Biochemist: The target is propanoyl-CoA C-acyltransferase from Bacillaceae, possibly a single domain of it: MAEQSVHNMWQTIEEKLKNNPAPHQNMQGVYEVQLKDETDGVYQLEFDHGEITVYTTKEKEPLCILKMKTAHFNAFLKGELNSTTAFMTGKLKIDGQIGQALKLDQLLKQYDFSDI

The starting binder is a nanobody, numbered sequentially along its chain: EVKLVESGGGLVQPGGSLRLSCAASGGSANIIAIGWYRQTPGKQRDLVADISGGGKIDYGDSVKGRFTISRDNTKNTVYLQMNSLKPEDTAVYYCARLDLVYYDDPEELYTYWGQGTQVTVSS

Structure prediction before any mutation:
Amino acid sequence: MAEQSVHNMWQTIEEKLKNNPAPHQNMQGVYEVQLKDETDGVYQLEFDHGEITVYTTKEKEPLCILKMKTAHFNAFLKGELNSTTAFMTGKLKIDGQIGQALKLDQLLKQYDFSDI
Amino acid sequence: EVKLVESGGGLVQPGGSLRLSCAASGGSANIIAIGWYRQTPGKQRDLVADISGGGKIDYGDSVKGRFTISRDNTKNTVYLQMNSLKPEDTAVYYCARLDLVYYDDPEELYTYWGQGTQVTVSS
Repeated sequence: MAEQSVHNMWQTIEEKLKNNPAPHQNMQGVYEVQLKDETDGVYQLEFDHGEITVYTTKEKEPLCILKMKTAHFNAFLKGELNSTTAFMTGKLKIDGQIGQALKLDQLLKQYDFSDI
Repeated sequence: EVKLVESGGGLVQPGGSLRLSCAASGGSANIIAIGWYRQTPGKQRDLVADISGGGKIDYGDSVKGRFTISRDNTKNTVYLQMNSLKPEDTAVYYCARLDLVYYDDPEELYTYWGQGTQVTVSS
């Protein structure tokens, strides 16, 4: 499942977040996801009061960095791997503000990503 | 300091049952989750069952319908009832806890693991 699948995953994330901005109306800042098994696998989500931008390169200083393999991130989005289990088993590593990582987790759970 | 002590492991025949206990001492009121994980040699630890601080329960796919996690807050103890055991359930079972601890901002996550109890399912 090559880079086109990862591209489709991030495109879907961006579309769903843009189509329903209410859950992130009060969020501001940059959240970074590093897909550890991808060459240059750095992605950033920038929230600004209901606006969302996805970067496929490191553009800004993030509030927190989530580090996972691609398959684990996909499973997490689809509801097949919860964040607690991922953290406890080493599939998810978090750098930076833990409270912000928790906010991102709570936000993403409000969307249905079963189609990715 | 949080300490987790597992008990109840042992040898059992296929189709049998075991009940694991995890006694916790020390700790904070900010528990994100507590539960059971298992590990076979050469593999990573996998979720068996956990209970979130809000009471939500999650099970690993291979144990759903056979295992039941429960918690007795008055005894600070978590239990895992394992029914219909299969050879594939053979592993070291760990009690584990994830706390969110507040120090003068930022928050920190703390993980605690017991030393493990062996469960062996064999004819």

Structural biologist: All structures and binding effects here are computed rather than measured.

Biochemist: The first step swaps the binder's E108 for lysine. Is the E108K variant a stronger binder than the starting design?

Structural biologist: Yes, it is predicted to be stronger, and becomes the running best. Neither side chain at this CDR3 position makes lasting contact with the target. Elsewhere, binder Y37 gains packing against target T85, and binder E107 against target I98, so the charge reversal may act indirectly.

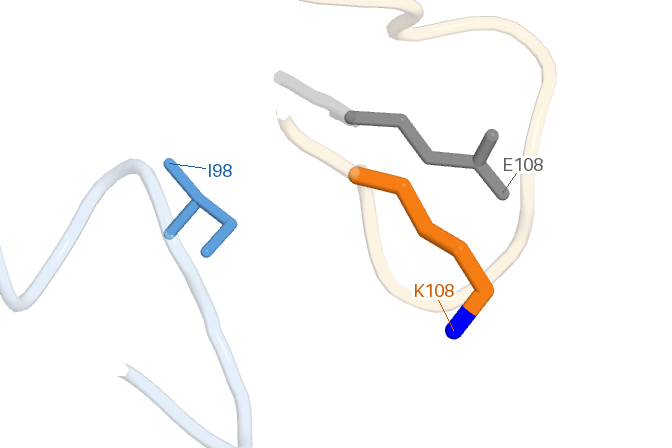
E108K is shown near target I98, with the old side chain gray, the new one orange and the target residue blue. Each close-up shows one of several predicted models, with close polar atoms joined by dashes; some don't hold up in repeat predictions, and the text doesn't count them.

Biochemist: With A33T and A96Y, is binding increased, decreased or unchanged?

Structural biologist: Greatly decreased in the prediction. Binder A33 in CDR1 and A96 in CDR3 just graze target T84 and M88, respectively, and the variant cannot be placed reliably. The branched threonine or bulky tyrosine may fit poorly, but their effects cannot be separated.

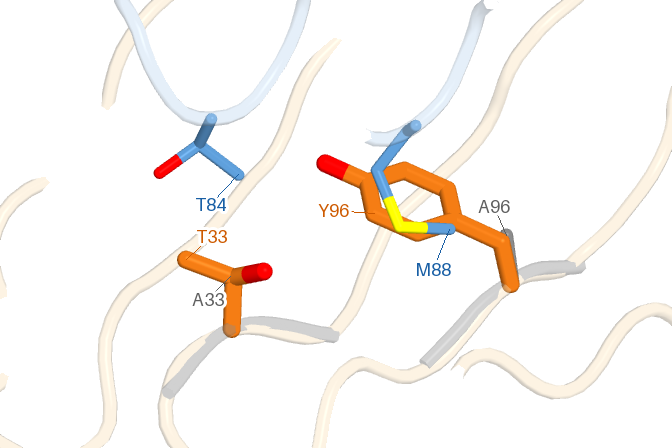
A33T and A96Y are overlaid on the earlier pose beside target T84 and M88.

Biochemist: Is K56G a gain, a loss or neutral for binding?

Structural biologist: Neutral, as modelled, so K56 stays. Neither lysine nor glycine at this CDR2 position engages the target steadily, which may be why the side chain is dispensable.

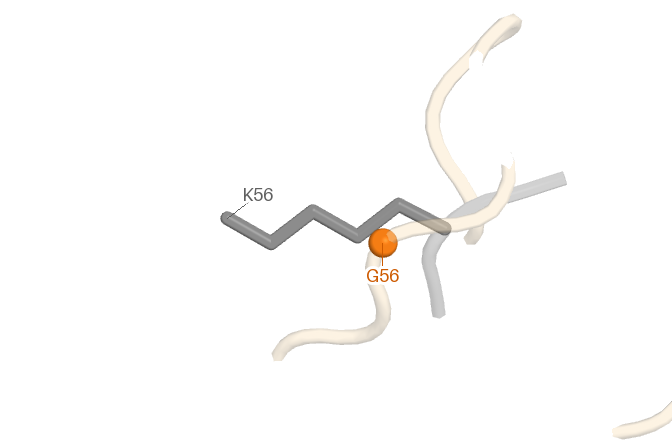
K56G is shown with no target residue close enough to draw.

Biochemist: How would you categorise D50N with D58S: affinity-enhancing, affinity-reducing or affinity-neutral?

Structural biologist: Affinity-reducing, by prediction. In CDR2, binder position 50 brushes target T84 with either side chain. Binder D58 hydrogen-bonds to target N82, and serine loses that bond, probably because it is too short. Binder Y37 also stops packing against target T85. The lost bond is a plausible cause, though D50N may contribute.

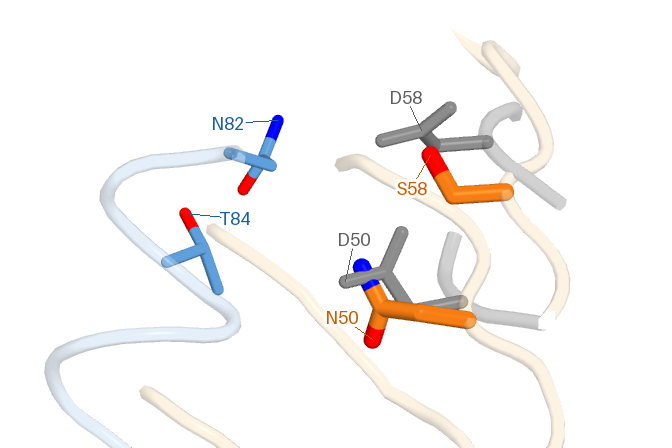
D50N and D58S are shown with target N82 and T84.

Biochemist: Would you tag L98I as better, worse or a tie?

Structural biologist: Worse, by a large computed margin. The binder's CDR3 leucine rests against target F87 and M88. Isoleucine keeps both and adds target T84, so the contacts don't explain the drop. Perhaps branching closer to the backbone suits this spot poorly.

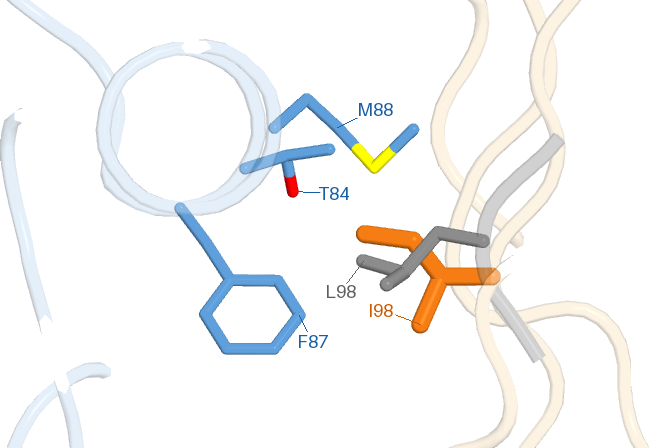
L98I is shown with target T84, F87 and M88.

Biochemist: Would you expect L109F to destabilise the complex?

Structural biologist: Yes, it is predicted to be severely destabilised. Binder L109 in CDR3 lies against target F87 and I98, a hydrophobic pairing that suits leucine. With phenylalanine, no dependable binding arrangement emerges. The larger, rigid ring may not fit the same space.

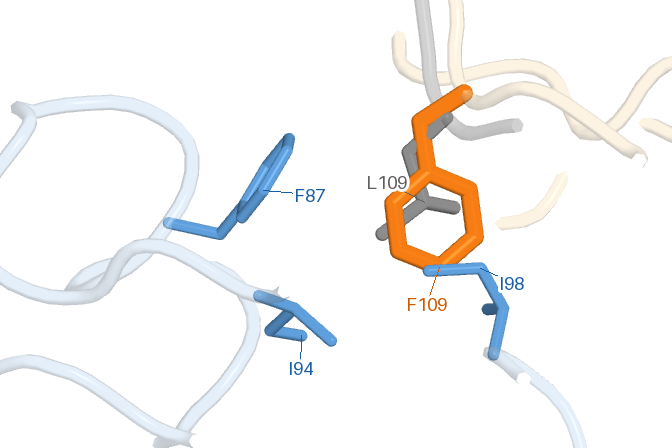
L109F is overlaid on the earlier pose among target F87, I94 and I98.

Biochemist: Does L109F together with T111M make a stronger binder than the running best?

Structural biologist: No, it is predicted to be far weaker. Binder T111, also in CDR3, contacts target F87 and M88. Methionine could in principle suit those greasy neighbours, but the variant has no convincing placement, so it does not rescue L109F.

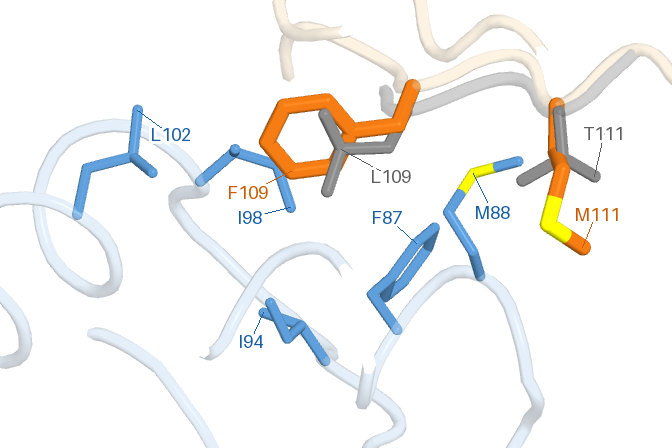
L109F and T111M are overlaid on the earlier pose near target F87, M88 and I98.

Biochemist: How would you classify binding with L98I, E107L and L109I: increased, decreased or unchanged?

Structural biologist: Sharply decreased, as computed, with no trustworthy pose. The swaps alter both binder leucines that meet target F87. They also remove the carboxylate of binder E107, a residue that hydrogen-bonds to the backbone of target G99, something a leucine side chain cannot do. L98I already fares badly alone, so the cost of the other two is unclear.

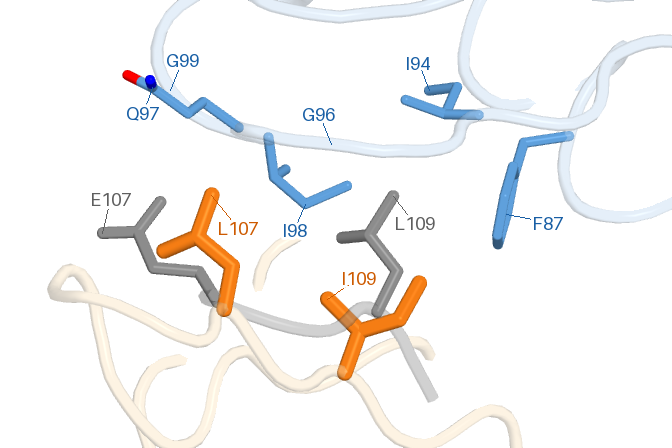
E107L and L109I are overlaid on the earlier pose near target F87, I98 and G99.

Biochemist: Would you label I32T a gain, a loss or neutral?

Structural biologist: A large predicted loss. Binder I32 only skims target T84, yet threonine leaves the binder's position uncertain. So faint a contact doesn't explain that; the hydrophobic isoleucine might help shape CDR1.

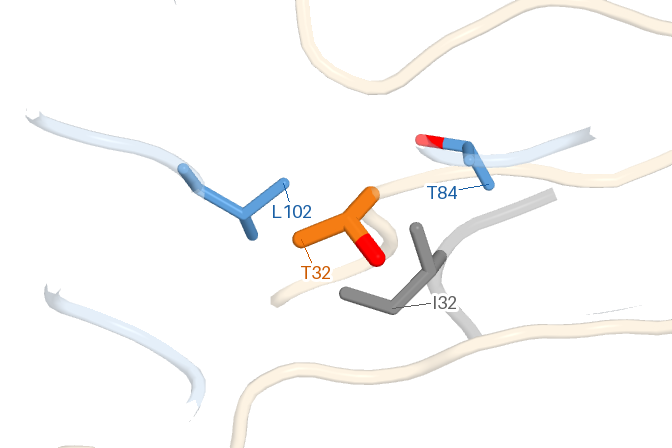
I32T is shown with target T84 and L102.

Biochemist: Is I32T combined with L109I and T111N affinity-enhancing, affinity-reducing or affinity-neutral?

Structural biologist: Strongly affinity-reducing in the model, so the running best still carries only E108K. Binder L109 and T111 normally cover target F87, M88 and I98. One swap changes the branching and the other adds polarity, and no reliable pose results. I32T alone could account for that.

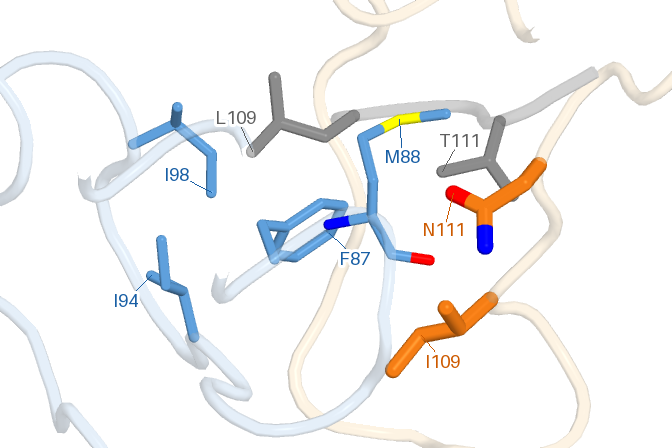
L109I and T111N are overlaid on the earlier pose near target F87, M88 and I98.

Biochemist: The next step is A33M, L100F and P106E. Better, worse or a tie?

Structural biologist: Better, by prediction, and all three join the running best. Where binder A33 hardly reaches target T84, methionine packs against both T84 and M88; its long, flexible side chain seems suited to this largely nonpolar patch. In CDR3, binder F100 meets target I98 as leucine does, and position 106 has no stable contact either way. Binder I32 also gains contact with target L102. M33 is a tempting explanation, but no variant isolates it.

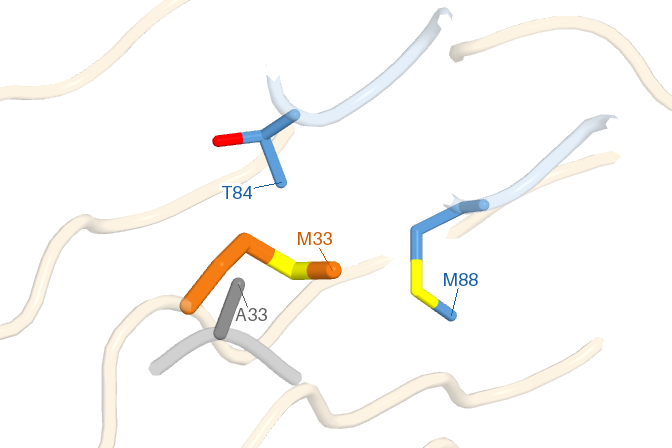
A33M is shown with target T84 and M88.

Biochemist: Would you expect I32L, E107R and L109F to destabilise the complex?

Structural biologist: Yes, it is expected to be destabilised. In the running best, binder E107 lies against target Q97 and I98 and hydrogen-bonds to the backbone of I98 and G99. Arginine, longer and oppositely charged, keeps none of this. The pose shifts: binder residue 32 trades target L102 for T84, and binder F109 leaves target F87 to rest on I98, G99 and L102. Binder D50 gains a hydrogen bond to target T85, but binder Y37 loses its bond and packing there, and binder M33 loses target M88. No single swap can be blamed.

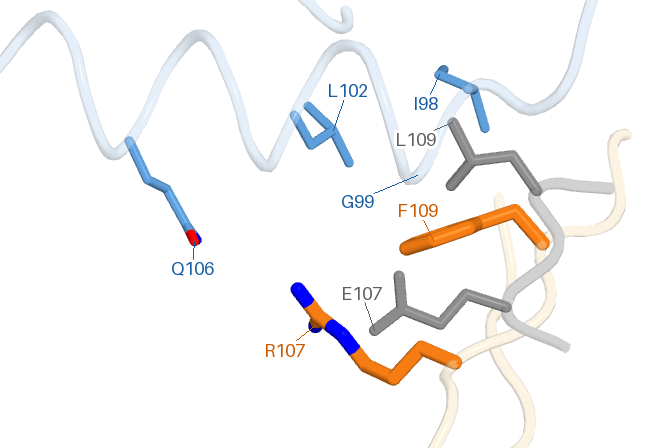
L109F and E107R are shown near target I98, G99 and L102, with the old binder overlaid on the new pose.

Biochemist: Is the variant with Y103H and T111G a stronger binder than the running best?

Structural biologist: Yes, stronger as modelled, and both swaps are carried forward. Binder position 103 in CDR3 has no steady target partner before or after. G111 gives up threonine's packing on target F87 and M88, merely grazing M88. Binder I32 also loses target L102, and binder Y37 loses target M88. These contacts don't explain the improvement. Glycine might let the loop settle more comfortably, but Y103H could matter too.

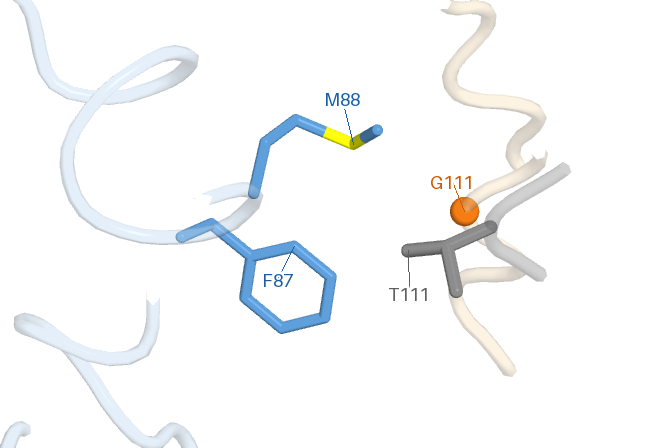
T111G is shown with target F87 and M88.

Biochemist: With E107D and K108E, is binding increased, decreased or unchanged?

Structural biologist: Predicted binding is greatly decreased, and no credible pose remains. Aspartate keeps the charge of binder E107 but is one carbon shorter, so it may not reach the backbone of target I98 and G99. K108E replaces a lysine that now brushes target I98 and undoes the first favourable step. Either could hurt.

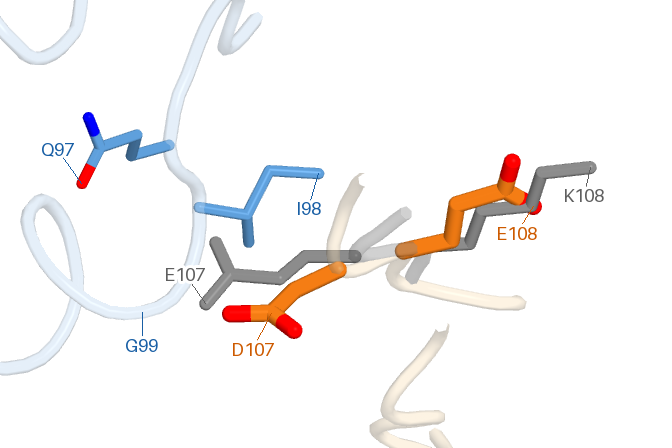
E107D and K108E are shown with target Q97, I98 and G99.

Biochemist: How would you label D58S with E107Q: gain, loss or neutral?

Structural biologist: A predicted loss. Glutamine matches glutamate's length and keeps the backbone bonds to target I98 and G99 and the packing on I98, though not on Q97. Binder S58 again lacks the bond to target N82. Both variants containing D58S fall behind, suggesting that bond matters, although neither tests it alone.

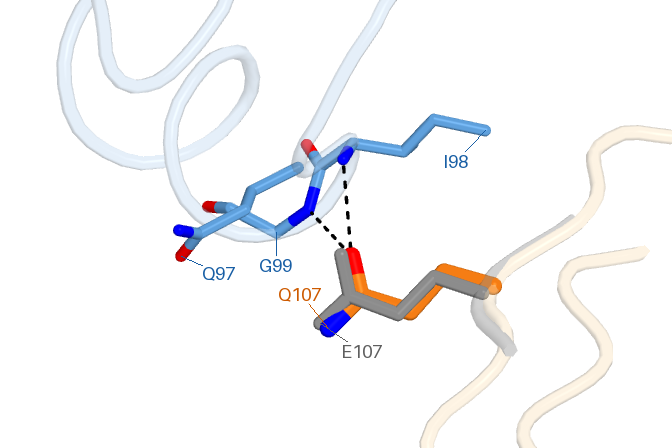
E107Q is shown with target Q97, I98 and G99.

Biochemist: On the current running best, is K56G affinity-enhancing, affinity-reducing or affinity-neutral?

Structural biologist: Affinity-neutral, as computed, and it is not kept. Once more, neither residue makes a persistent target contact.

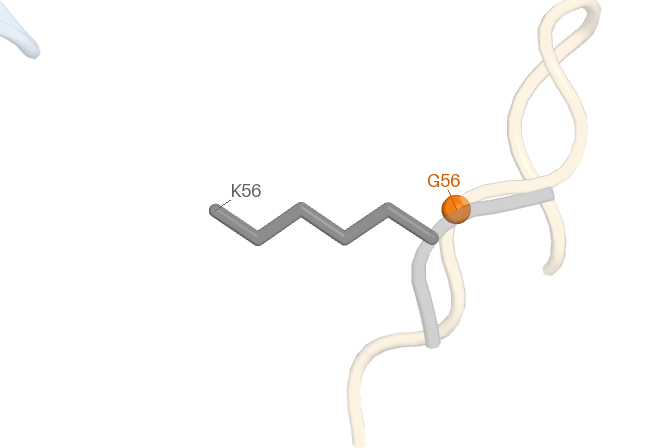
K56G is shown without any nearby target residue.

Biochemist: Which tag fits V101F: better, worse or tie?

Structural biologist: Far worse in the prediction. Binder V101 in CDR3 has no regular contact with the target. Phenylalanine lightly touches target I94 and D95, and the binder moves. Accommodating the ring may disturb the existing fit for little return.

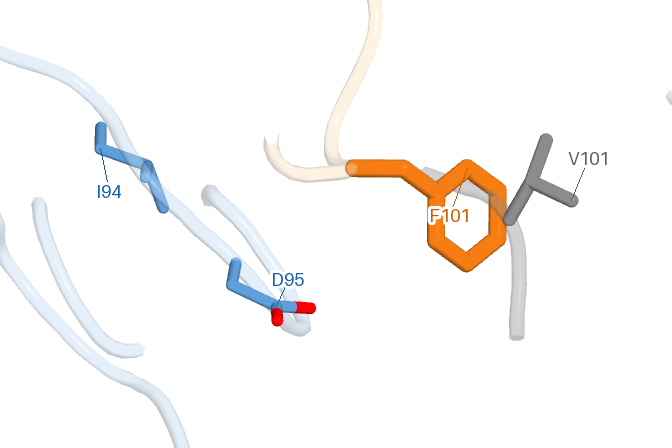
V101F is shown near target I94 and D95, with the old binder overlaid on the new pose.

Biochemist: Would you expect I57L, H103T and Y110V to destabilise the complex?

Structural biologist: No, predicted stability stays about the same, and the running best is unchanged. Binder position 57 in CDR2 and positions 103 and 110 in CDR3 lack lasting target contacts before and after, which probably explains their tolerance.

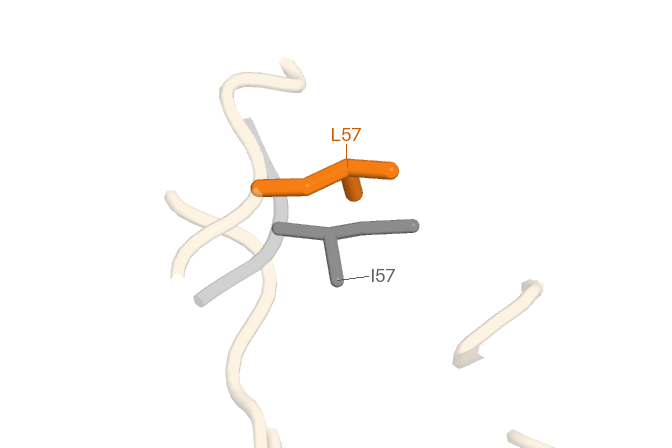
I57L is shown with no target residue in drawing range.

Biochemist: Do D50E, L109Q and Y112H give a stronger binder than the running best?

Structural biologist: No, it is predicted to be much weaker, with no reliable placement. Binder D50 now hydrogen-bonds to target N82, binder L109 sits against target F87 and I98, and binder Y112 in CDR3 skims target M88. Polar glutamine seems a poor match for that hydrophobic patch, and a longer acid could misalign the hydrogen bond, but the three effects are entangled.

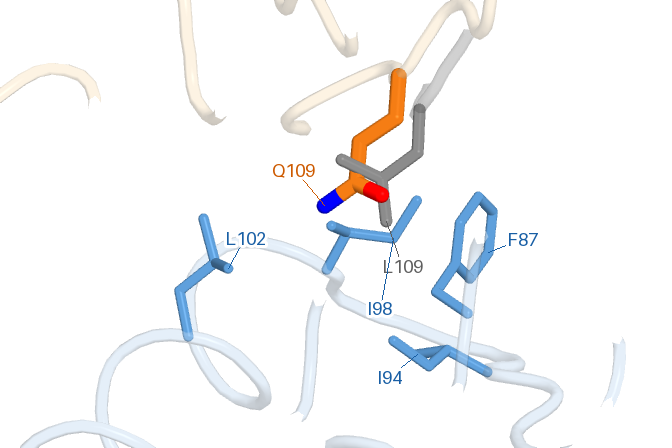
L109Q is overlaid on the earlier pose among target F87, I94, I98 and L102.

Biochemist: Which design is best overall?

Structural biologist: The one carrying A33M, L100F, Y103H, P106E, E108K and T111G. It is predicted to bind far better than the start, with moderate confidence in its interface. Its sequence is: EVKLVESGGGLVQPGGSLRLSCAASGGSANIIMIGWYRQTPGKQRDLVADISGGGKIDYGDSVKGRFTISRDNTKNTVYLQMNSLKPEDTAVYYCARLDFVYHDDEEKLYGYWGQGTQVTVSS

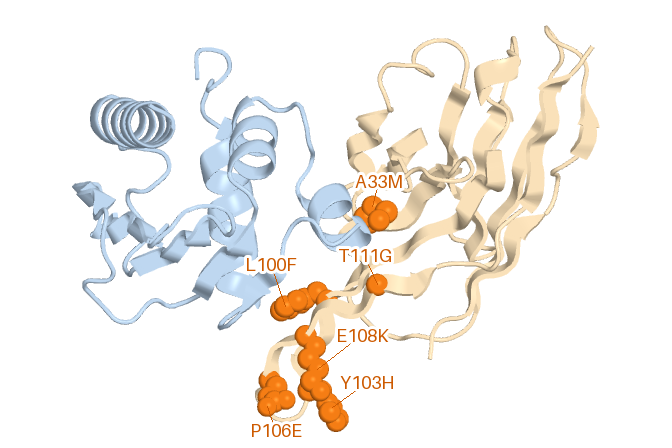
The whole final complex is shown with the target pale blue, the binder pale orange and the side chains that differ from the start as orange spheres.

Biochemist: What does this target want from a binder?

Structural biologist: The predictions favour closely fitting, nonpolar cover for target F87, M88 and I98. Binder L98 and L109 share target F87, binder M33 and framework W113 join L98 on target M88, and binder F100 and L109 meet target I98. Shape appears to matter, since L98I and L109F each fare badly alone.

Around that patch, they favour hydrogen-bonding side chains of suitable reach: glutamate at binder 107 for the backbone of target I98 and G99, and aspartates at binder 50 and 58 for target N82. Binder framework residues Y37 and Q44 bond to target T85 and K91, respectively, though neither is varied. Lysine is preferred to glutamate at binder 108, and glycine is accommodated at 111, while binder positions 56, 57, 103 and 110 look tolerant.

On the binder, the predictions argue against threonine at 32, phenylalanine at 101 and replacing leucine 98 or 109. Less directly, from combined swaps, they discourage shortening D58 or changing the length or charge of E107.